The binder covers a patch of strands and an adjoining loop on the target, a secretion system C-terminal sorting domain-containing protein from unclassified Bacteroidota. The patch offers aromatic and aliphatic side chains, exposed backbone and positively charged lysines. The binder is a nanobody of 113 residues. All structures and binding effects described here come from computation, not measurement.

Target sequence: MTDPCFNYTGVEENVSGTEDFSIFPNPTNGIFLIKSNNGINEIKIYNVLGEKIYKIKDCKQMKSIEINLSYYPKGVYFVKINDNNKIYTQKILIK

Starting binder sequence: EVQLVESGGGVVQPGGSLRLSCVASRIDFRERIFAWYRQTPGNQRDWLATIVTESDHYYADSVKGRFTVSRDNAKNTVYLQMNSLRPEDTALYYCRDIIDHYWGQGTLVTVSS

Computed backbone of the complex, before any changes:
């Protein structure tokens, strides 16, 4: 099962009304959830070197996606998400 | 469209110092993450440093302690201070907006006696 758009939790919650998008937990052990009320179109993740280490697209308008980067070195990463409305970038710490 | 323009390159003797500048235009500079790279002929670009905020920055082991990255948000400028330069630091130096993949044209640094 390598479908990166699969939501393993099976439970979706609305993001709060002040944020259309969230990533948690942060810091993380490498496993984290990305949520968007607008649905998720594309996710790209970069290390501090600017290398793209993870990419998902055509996520079938899922509002919640679980990401597993536990195989990657601990450190800082940058998550770029394109939902149906806008593009977000957020720093995440894997420790 | 976004433009990144590097400057400050030149010829310097071993042990010398140079400060490179990268001026960004048409960008929300304060929200962007910048990095410096260098390239010698026939090789891939090597990552040197990344700067997120004025106090949040990261370095390759090969330059840690010799190079310092900084930013001036009022001038939309990223800097690379290079000290204790060596002949192997001779390269074309680039800055980059690492998330949106904008590259500058590069500035040449030559370290020779």
């Amino acid at each position: 099962m390598t479908d990166p758009c699969f939501n393993y939790t099976g439970v979706e919650e609305n993001v709060s009304g002040t944020e259309d998008f969230s990533i948690f937990p942060n810091p993380t052990n490498g496993i984290f959830l990305i949520k968007s009320n607008n649905g998720i179109n594309e996710i790209k993740i970069y290390n501090v070197l600017g290398e793209k280490i993870y990419k998902i697209k055509d996520c079938k308008q899922m509002k919640s996606i679980e990401i597993n980067l536990s195989y990657y070195p601990k450190g800082v990463y940058f998550v770029k998400i394109n939902d149906n409305n806008k593009i977000y970038t957020q720093k995440i710490l894997i420790k | 469209e976004v433009q990144l323009v590097e400057s400050g390159g030149g010829v310097v003797q071993p042990g010398g110092s140079l400060r490179l500048s990268c001026v960004a235009s048409r960008i929300d500079f304060r929200e962007r993450i910048f990095a410096w790279y260098r390239q010698t002929p026939g090789n891939q670009r090597d990552w040197l440093a990344t700067i997120v905020t004025e106090s949040d920055h990261y370095y390759a082991d090969s330059v840690k302690g010799r190079f310092t990255v900084s930013r001036d948000n009022a001038k939309n400028t990223v800097y690379l201070q290079m000290n204790s330069l060596r002949p192997e630091d001779t390269a074309l130096y680039y800055c980059r907006d690492i998330i949106d993949h904008y590259w500058g044209q590069g500035t040449l640094v030559t370290v020779s006696s």

Residues are numbered sequentially along each chain, not by an antibody scheme. The target's loop residues Val48, Leu49 and Gly50 meet the nanobody's framework, CDR2 and CDR3, while all three CDRs reach the target's Phe78. Each variant edits the parent sequence, meaning the best binder so far, and is compared with it.

## Variant 1: position 52

We begin in CDR2 with valine 52 to aspartate. The valine rests against the target's Phe78. Summed up briefly, the predicted result is far better.

Asp52 keeps the Phe78 contact and forms a salt bridge with the target's Lys91, as the binder's Glu54 now does too. The gain probably comes from surrounding that lysine with negative charge. This variant becomes the parent sequence.

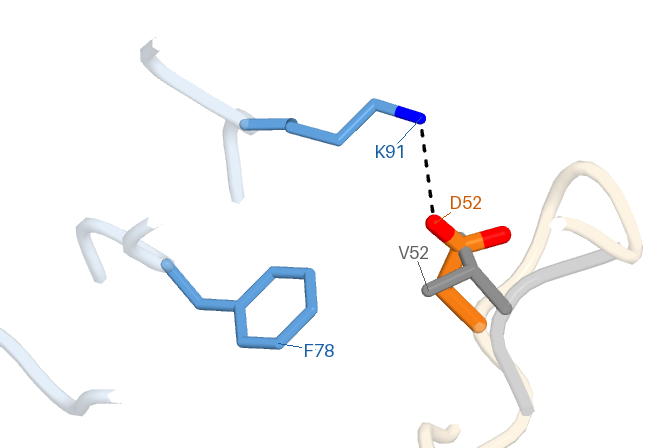
Valine 52 to aspartate beside target Phe78 and Lys91, with the old side chain gray, the new one orange and target residues blue. In every panel, a dashed line is a polar contact in that particular model; the description keeps to bonds found in a majority of the models.

## Variant 2: positions 33 and 56

This variant combines isoleucine 33 to tyrosine in CDR1 with aspartate 56 to glycine in CDR2. Ile33 touches target Phe78, and Asp56 pairs with target Lys91. Our calculations indicate that the edits strongly disfavor complex formation.

No reliable binding arrangement emerges. Tyrosine may crowd the interface or glycine may loosen the loop, but their effects cannot be separated.

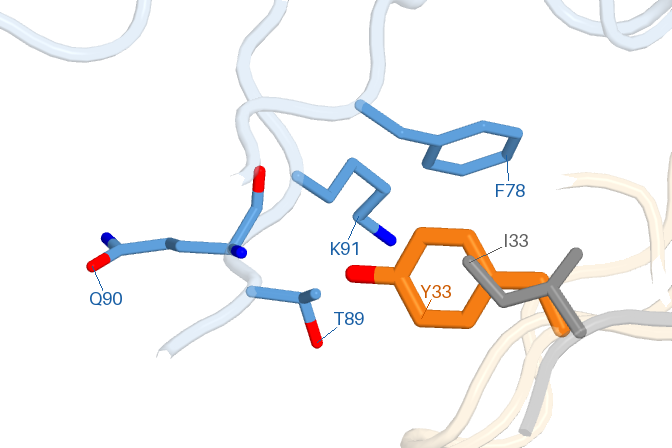
Isoleucine 33 to tyrosine, with target Phe78, Thr89, Gln90 and Lys91.

## Variant 3: position 50

The edit is threonine 50 to aspartate, at a CDR2 residue that hydrogen-bonds to the backbone of target Val48. It is expected to make binding far inferior to that of the parent sequence.

The binder's placement becomes uncertain. Threonine's hydroxyl can donate a hydrogen bond and a charged aspartate cannot, so the edit may strand a charge against the target's loop.

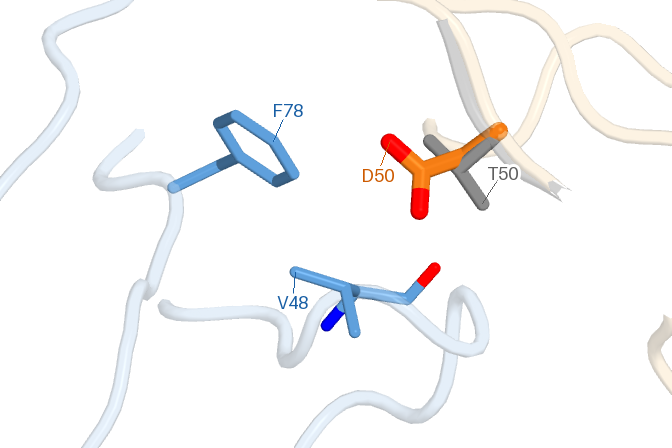
Threonine 50 to aspartate, laid onto the parent's pose, with target Val48 and Phe78.

## Variant 4: position 58

Next is tyrosine 58 to glutamine, in CDR2. The tyrosine lies against the target's Val48 and Val76. The short verdict on predicted binding is much worse.

The complex cannot be modelled with confidence. A flexible, polar glutamine is plausibly a poor substitute for a broad ring over these hydrophobic valines.

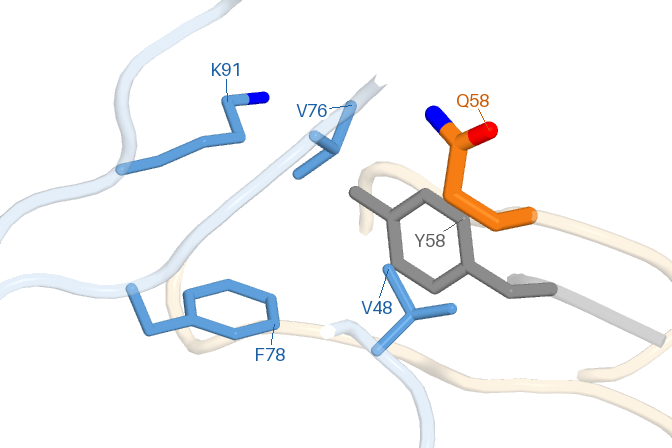
Tyrosine 58 to glutamine, with target Val48, Val76, Phe78 and Lys91.

## Variant 5: positions 57 and 99

Histidine 57 to threonine in CDR2 accompanies isoleucine 99 to leucine in CDR3. His57 has no lasting target contact. Ile99 touches target Tyr46 and Lys80, and its backbone hydrogen-bonds to that tyrosine. The calculations indicate that the pair favors complex formation.

Leu99 sits against target Tyr46, Phe78 and Thr89, and its backbone now bonds to Lys80, while Thr57 stays unengaged. Leucine's different branching may fit this surface better, though neither edit is tested alone. Both are carried forward.

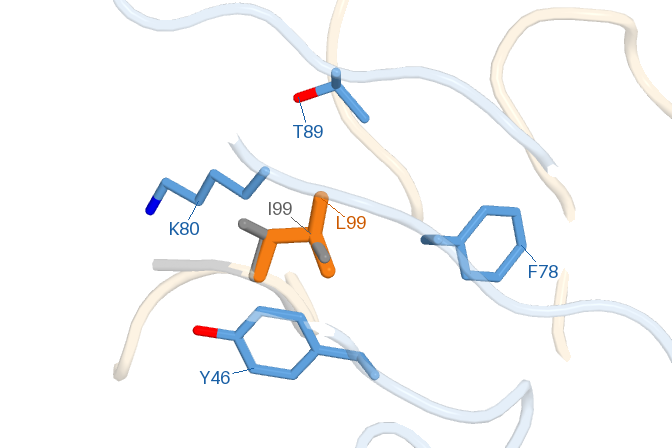
Isoleucine 99 to leucine, with target Tyr46, Phe78, Lys80 and Thr89.

## Variant 6: positions 58 and 96

Here we change tyrosine 58 to methionine and arginine 96 to asparagine. Tyr58 covers target Val48 and Val76, while Arg96 in CDR3 hydrogen-bonds to the backbone of target Gly50. In modelled binding, the variant falls far below the parent sequence.

There is no dependable structure to inspect. Methionine lacks the flat ring and asparagine lacks arginine's reach, so both contacts may suffer.

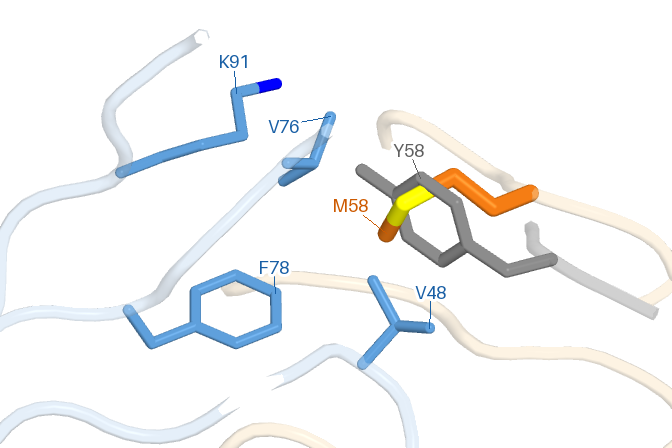
Tyrosine 58 to methionine, with target Val48, Val76, Phe78 and Lys91.

## Variant 7: positions 56 and 98

The edits are aspartate 56 to threonine and isoleucine 98 to threonine. Asp56 forms a salt bridge with target Lys91, and Ile98 in CDR3 nestles against target Gly50 and Phe78. If I had to sum up the prediction in a word, it would be neutral.

Thr56 only grazes Lys91, and Thr98 just brushes target Leu49 and Gly50. The binder's Tyr58 gains contact with Phe78, while its Leu99 loses target Thr89. The tyrosine's added contact may offset some of the losses. The parent sequence stays unchanged.

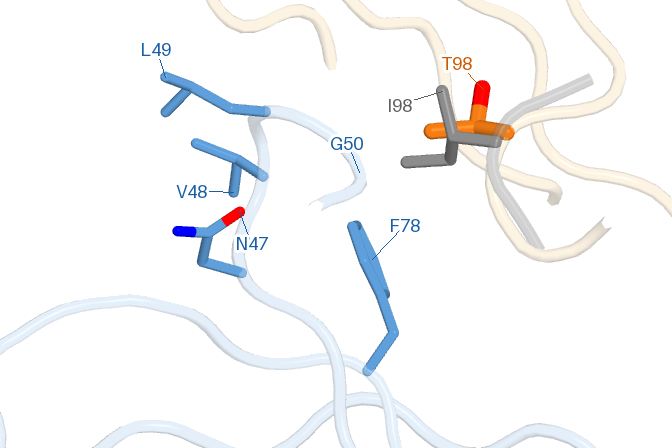
Isoleucine 98 to threonine, with target Asn47, Val48, Leu49, Gly50 and Phe78.

## Variant 8: position 52

Now consider aspartate 52 to isoleucine. The aspartate touches target Phe78 and pairs with target Lys91. By our calculations, this edit heavily disfavors the complex.

Ile52 still meets Phe78, but neither it nor the binder's Glu54 bridges to Lys91. The binder's framework Trp47 also loses its hydrogen bond to the backbone of target Val48. Together with the original valine, this suggests that hydrophobic contact cannot replace charge here.

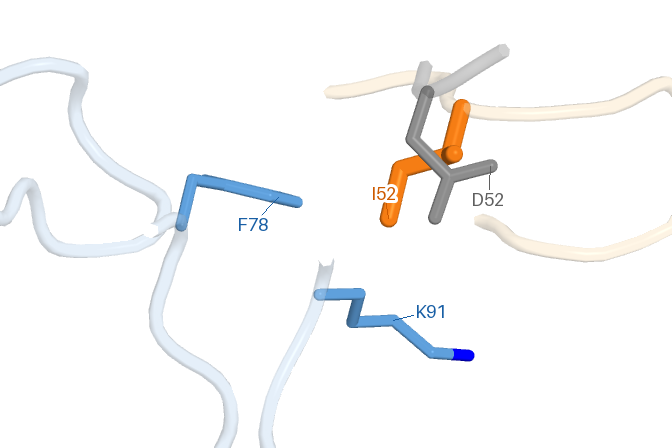
Aspartate 52 to isoleucine, with target Phe78 and Lys91.

## Variant 9: position 98

This variant changes isoleucine 98 to tyrosine, where the isoleucine contacts target Gly50 and Phe78. Binding is predicted to be far inferior to that of the parent sequence.

Tyr98 keeps those contacts, reaches target Tyr46 and hydrogen-bonds to the backbone of target Val48. The binder's Tyr58 gains contact with Phe78, but its Leu99 loses it. The bulky ring may disturb its neighbor's fit, a reminder that added contacts need not improve a design.

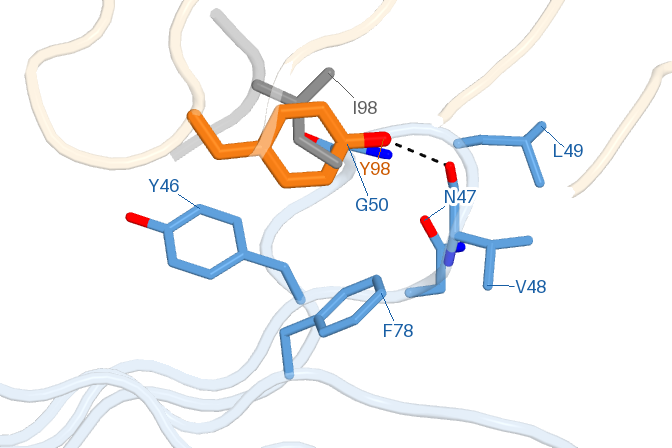
Isoleucine 98 to tyrosine, with target Tyr46, Asn47, Val48, Leu49, Gly50 and Phe78.

## Variant 10: positions 33 and 58

Isoleucine 33 to glycine is paired with tyrosine 58 to phenylalanine. On the target, Ile33 touches Phe78, and Tyr58 touches Val48 and Val76. Put briefly, the computed outcome is far worse.

The model finds no convincing pose. Glycine removes a whole side chain and phenylalanine only a hydroxyl, which makes glycine a tempting explanation, but either loss could matter.

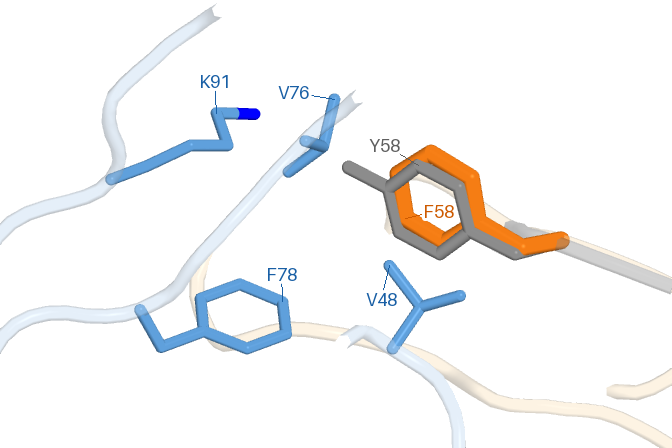
Tyrosine 58 to phenylalanine, laid onto the parent's pose, with target Val48, Val76, Phe78 and Lys91.

## Variant 11: positions 33 and 58

At the same sites, we change isoleucine 33 to leucine beside target Phe78, and tyrosine 58 to leucine over target Val48 and Val76. The calculations weigh strongly against complex formation for this pair.

How the binder would sit is unclear. Both replacements are hydrophobic, so shape probably matters at one or both positions.

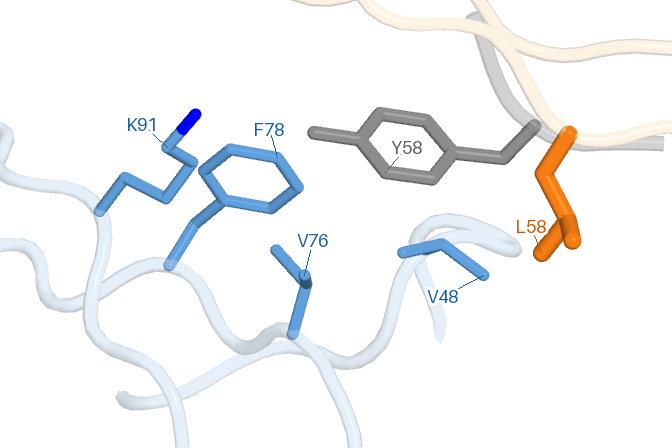
Tyrosine 58 to leucine, with target Val48, Val76, Phe78 and Lys91.

## Variant 12: positions 55 and 101

The edits are serine 55 to glycine in CDR2 and histidine 101 to aspartate in CDR3. Neither residue steadily contacts the target in the parent sequence, although His101 touches target Tyr46 in the starting design. In expected binding, the variant is superior to the parent sequence.

Neither new residue engages the target, but the backbone of the binder's Leu99 gains a hydrogen bond to Tyr46. Contacts at the edited sites do not explain the gain, which may reflect altered loop shape or overall charge. Both edits join the parent sequence.

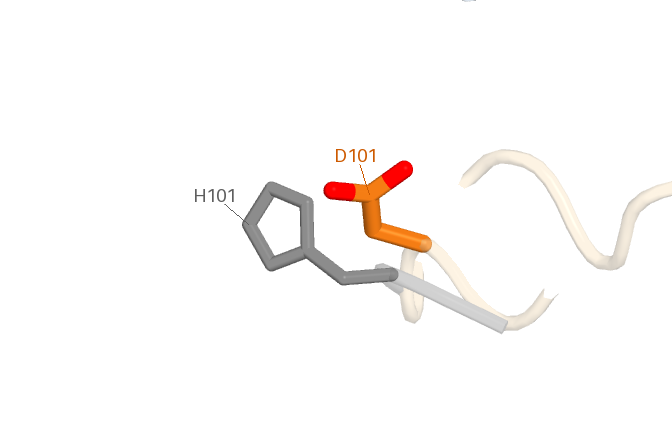
Histidine 101 to aspartate, with no target residue close enough to draw.

## Variant 13: positions 52 and 58

This variant joins aspartate 52 to phenylalanine with tyrosine 58 to aspartate. Asp52 engages target Phe78 and Lys91, and Tyr58 lies over target Val48 and Val76. In short, the prediction is much worse.

No trustworthy complex results. The edits remove an acid beside a lysine and place one against valines, probably mismatching both sites.

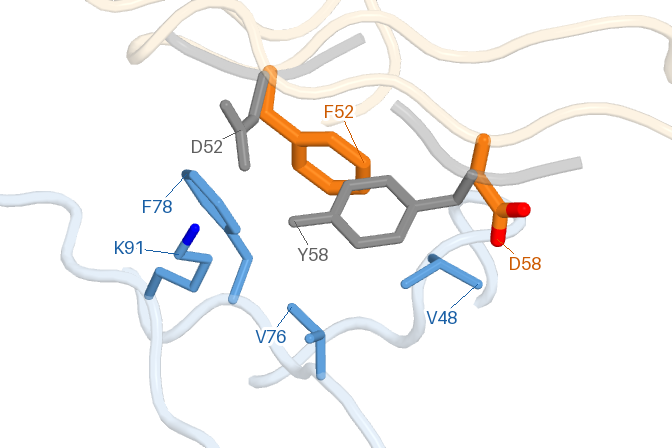
Aspartate 52 to phenylalanine and tyrosine 58 to aspartate, with target Val48, Val76, Phe78 and Lys91.

## Variant 14: position 96

Arginine 96 to asparagine now appears alone. The arginine hydrogen-bonds to the backbone of target Gly50. Our calculations indicate that the edit disfavors complex formation.

Asn96 makes no persistent target contact, and the binder's Leu99 loses its backbone bond to target Tyr46. Asparagine is likely too short to span the gap.

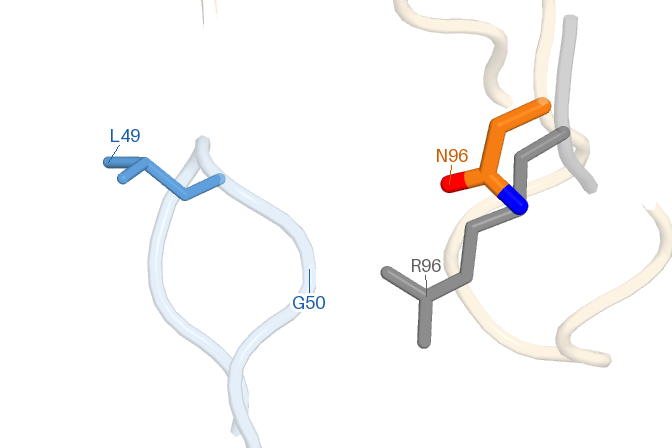
Arginine 96 to asparagine, with target Leu49 and Gly50.

## Variant 15: position 98

The edit is isoleucine 98 to histidine, replacing the side chain that lies against target Gly50 and Phe78. It leaves predicted binding far behind that of the parent sequence.

His98 hydrogen-bonds to the backbone of target Val48, Leu49 and Gly50 and presses against the latter two, leaving Phe78. The binder's Arg96 loses its bond to Gly50, and its Leu99 loses both the bond to target Tyr46 and contact with target Thr89. Histidine seems to gain its bonds at its neighbors' expense.

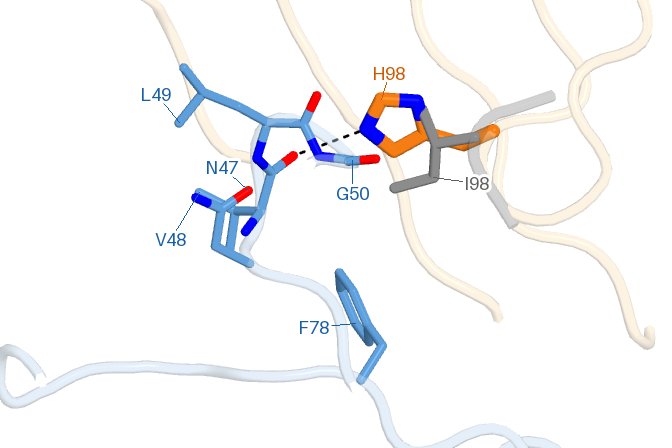
Isoleucine 98 to histidine, with target Asn47, Val48, Leu49, Gly50 and Phe78.

## Variant 16: positions 50 and 100

Threonine 50 to tryptophan comes with aspartate 100 to tryptophan. Thr50 bonds to the backbone of target Val48, and Asp100 in CDR3 forms a salt bridge with target Lys80. My summary of the computed result is far worse.

The binder has no well-defined position. Tryptophan may be too large for the threonine's space, and it cannot preserve the aspartate's salt bridge. Either could be responsible.

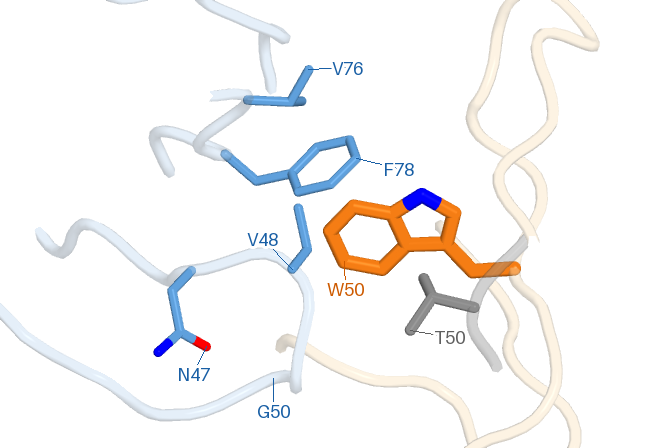
Threonine 50 to tryptophan, with target Asn47, Val48, Gly50, Val76 and Phe78.

## Variant 17: position 96

Here we change arginine 96 to leucine, at the residue that bonds to the backbone of target Gly50. According to the calculations, complex formation becomes less favorable.

Leu96 finds no stable contact with the target, and no other contact is lost. As with asparagine, the likely cost is the missing long hydrogen-bond donor.

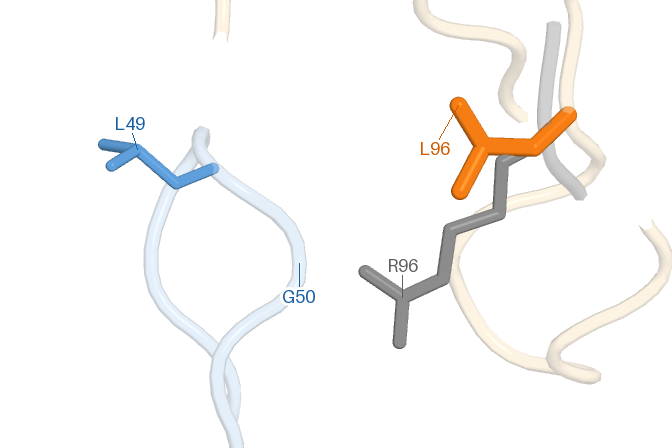
Arginine 96 to leucine, with target Leu49 and Gly50.

## Variant 18: positions 52 and 98

Aspartate 52 to glutamine is combined with isoleucine 98 to phenylalanine. On the target, Asp52 meets Phe78 and Lys91, and Ile98 meets Gly50 and Phe78. The variant is expected to bind far less well than the parent sequence.

The modelled arrangement is too uncertain to interpret. Lost charge at position 52 and a ring at position 98 both echo earlier setbacks, but their shares here are unknown.

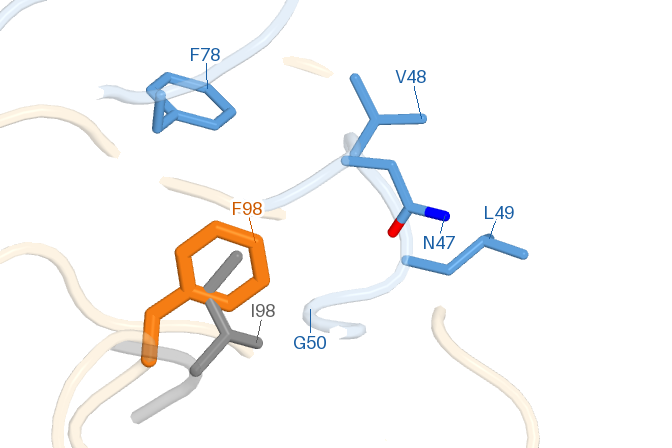
Isoleucine 98 to phenylalanine, with target Asn47, Val48, Leu49, Gly50 and Phe78.

## Variant 19: position 56

The edit is aspartate 56 to tryptophan, at a residue that forms a salt bridge with target Lys91. Our calculations indicate that it is roughly neutral toward complex formation.

Trp56 merely skims the lysine. The bridge appears dispensable, perhaps because the binder's Asp52 and Glu54 already pair with that charge. The parent sequence is retained.

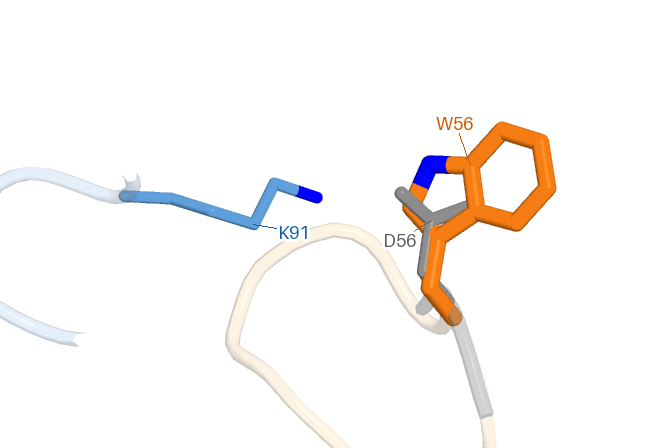
Aspartate 56 to tryptophan, with target Lys91.

## What the predictions favor

The best design overall is variant 12, predicted to bind far better than the start, with a confidently modelled interface. It carries valine 52 to aspartate, serine 55 to glycine, histidine 57 to threonine, isoleucine 99 to leucine and histidine 101 to aspartate.

Final binder sequence: EVQLVESGGGVVQPGGSLRLSCVASRIDFRERIFAWYRQTPGNQRDWLATIDTEGDTYYADSVKGRFTVSRDNAKNTVYLQMNSLRPEDTALYYCRDILDDYWGQGTLVTVSS

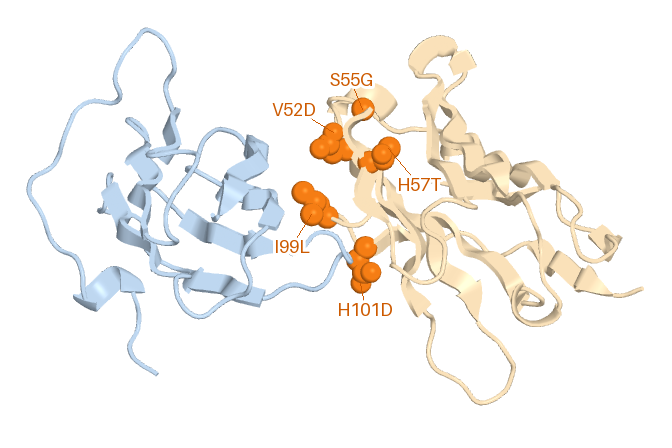
The final complex, with the target pale blue, the binder pale orange and side chains that differ from the start as orange spheres.

The predictions favor acidic side chains facing the target's lysines. The clearest case is the binder's Asp52, which meets Lys91 alongside Glu54, whereas position 56 tolerates losing its charge. The binder's Asp100 pairs with target Lys80, though its contribution is never isolated.

Over the target's hydrophobic surface around Phe78, they favor a close fit from the binder's aliphatic Ile33, Ile98 and Leu99, with Tyr58 covering the nearby valines. The evidence for positions 33 and 99 comes only from paired edits. Along the backbone of the target's loop, the preferred design keeps hydrogen bonds from the small Thr50, the long Arg96 and the unedited framework residues Tyr37 and Trp47.

In the binder, the predictions argue against a hydrophobic residue at position 52, aspartate at 50, giving up tyrosine at 58, shortening the side chain at 96 and placing a ring at 98. They favor matching the target's charge while preserving the packing and backbone hydrogen bonds that neighboring residues already provide.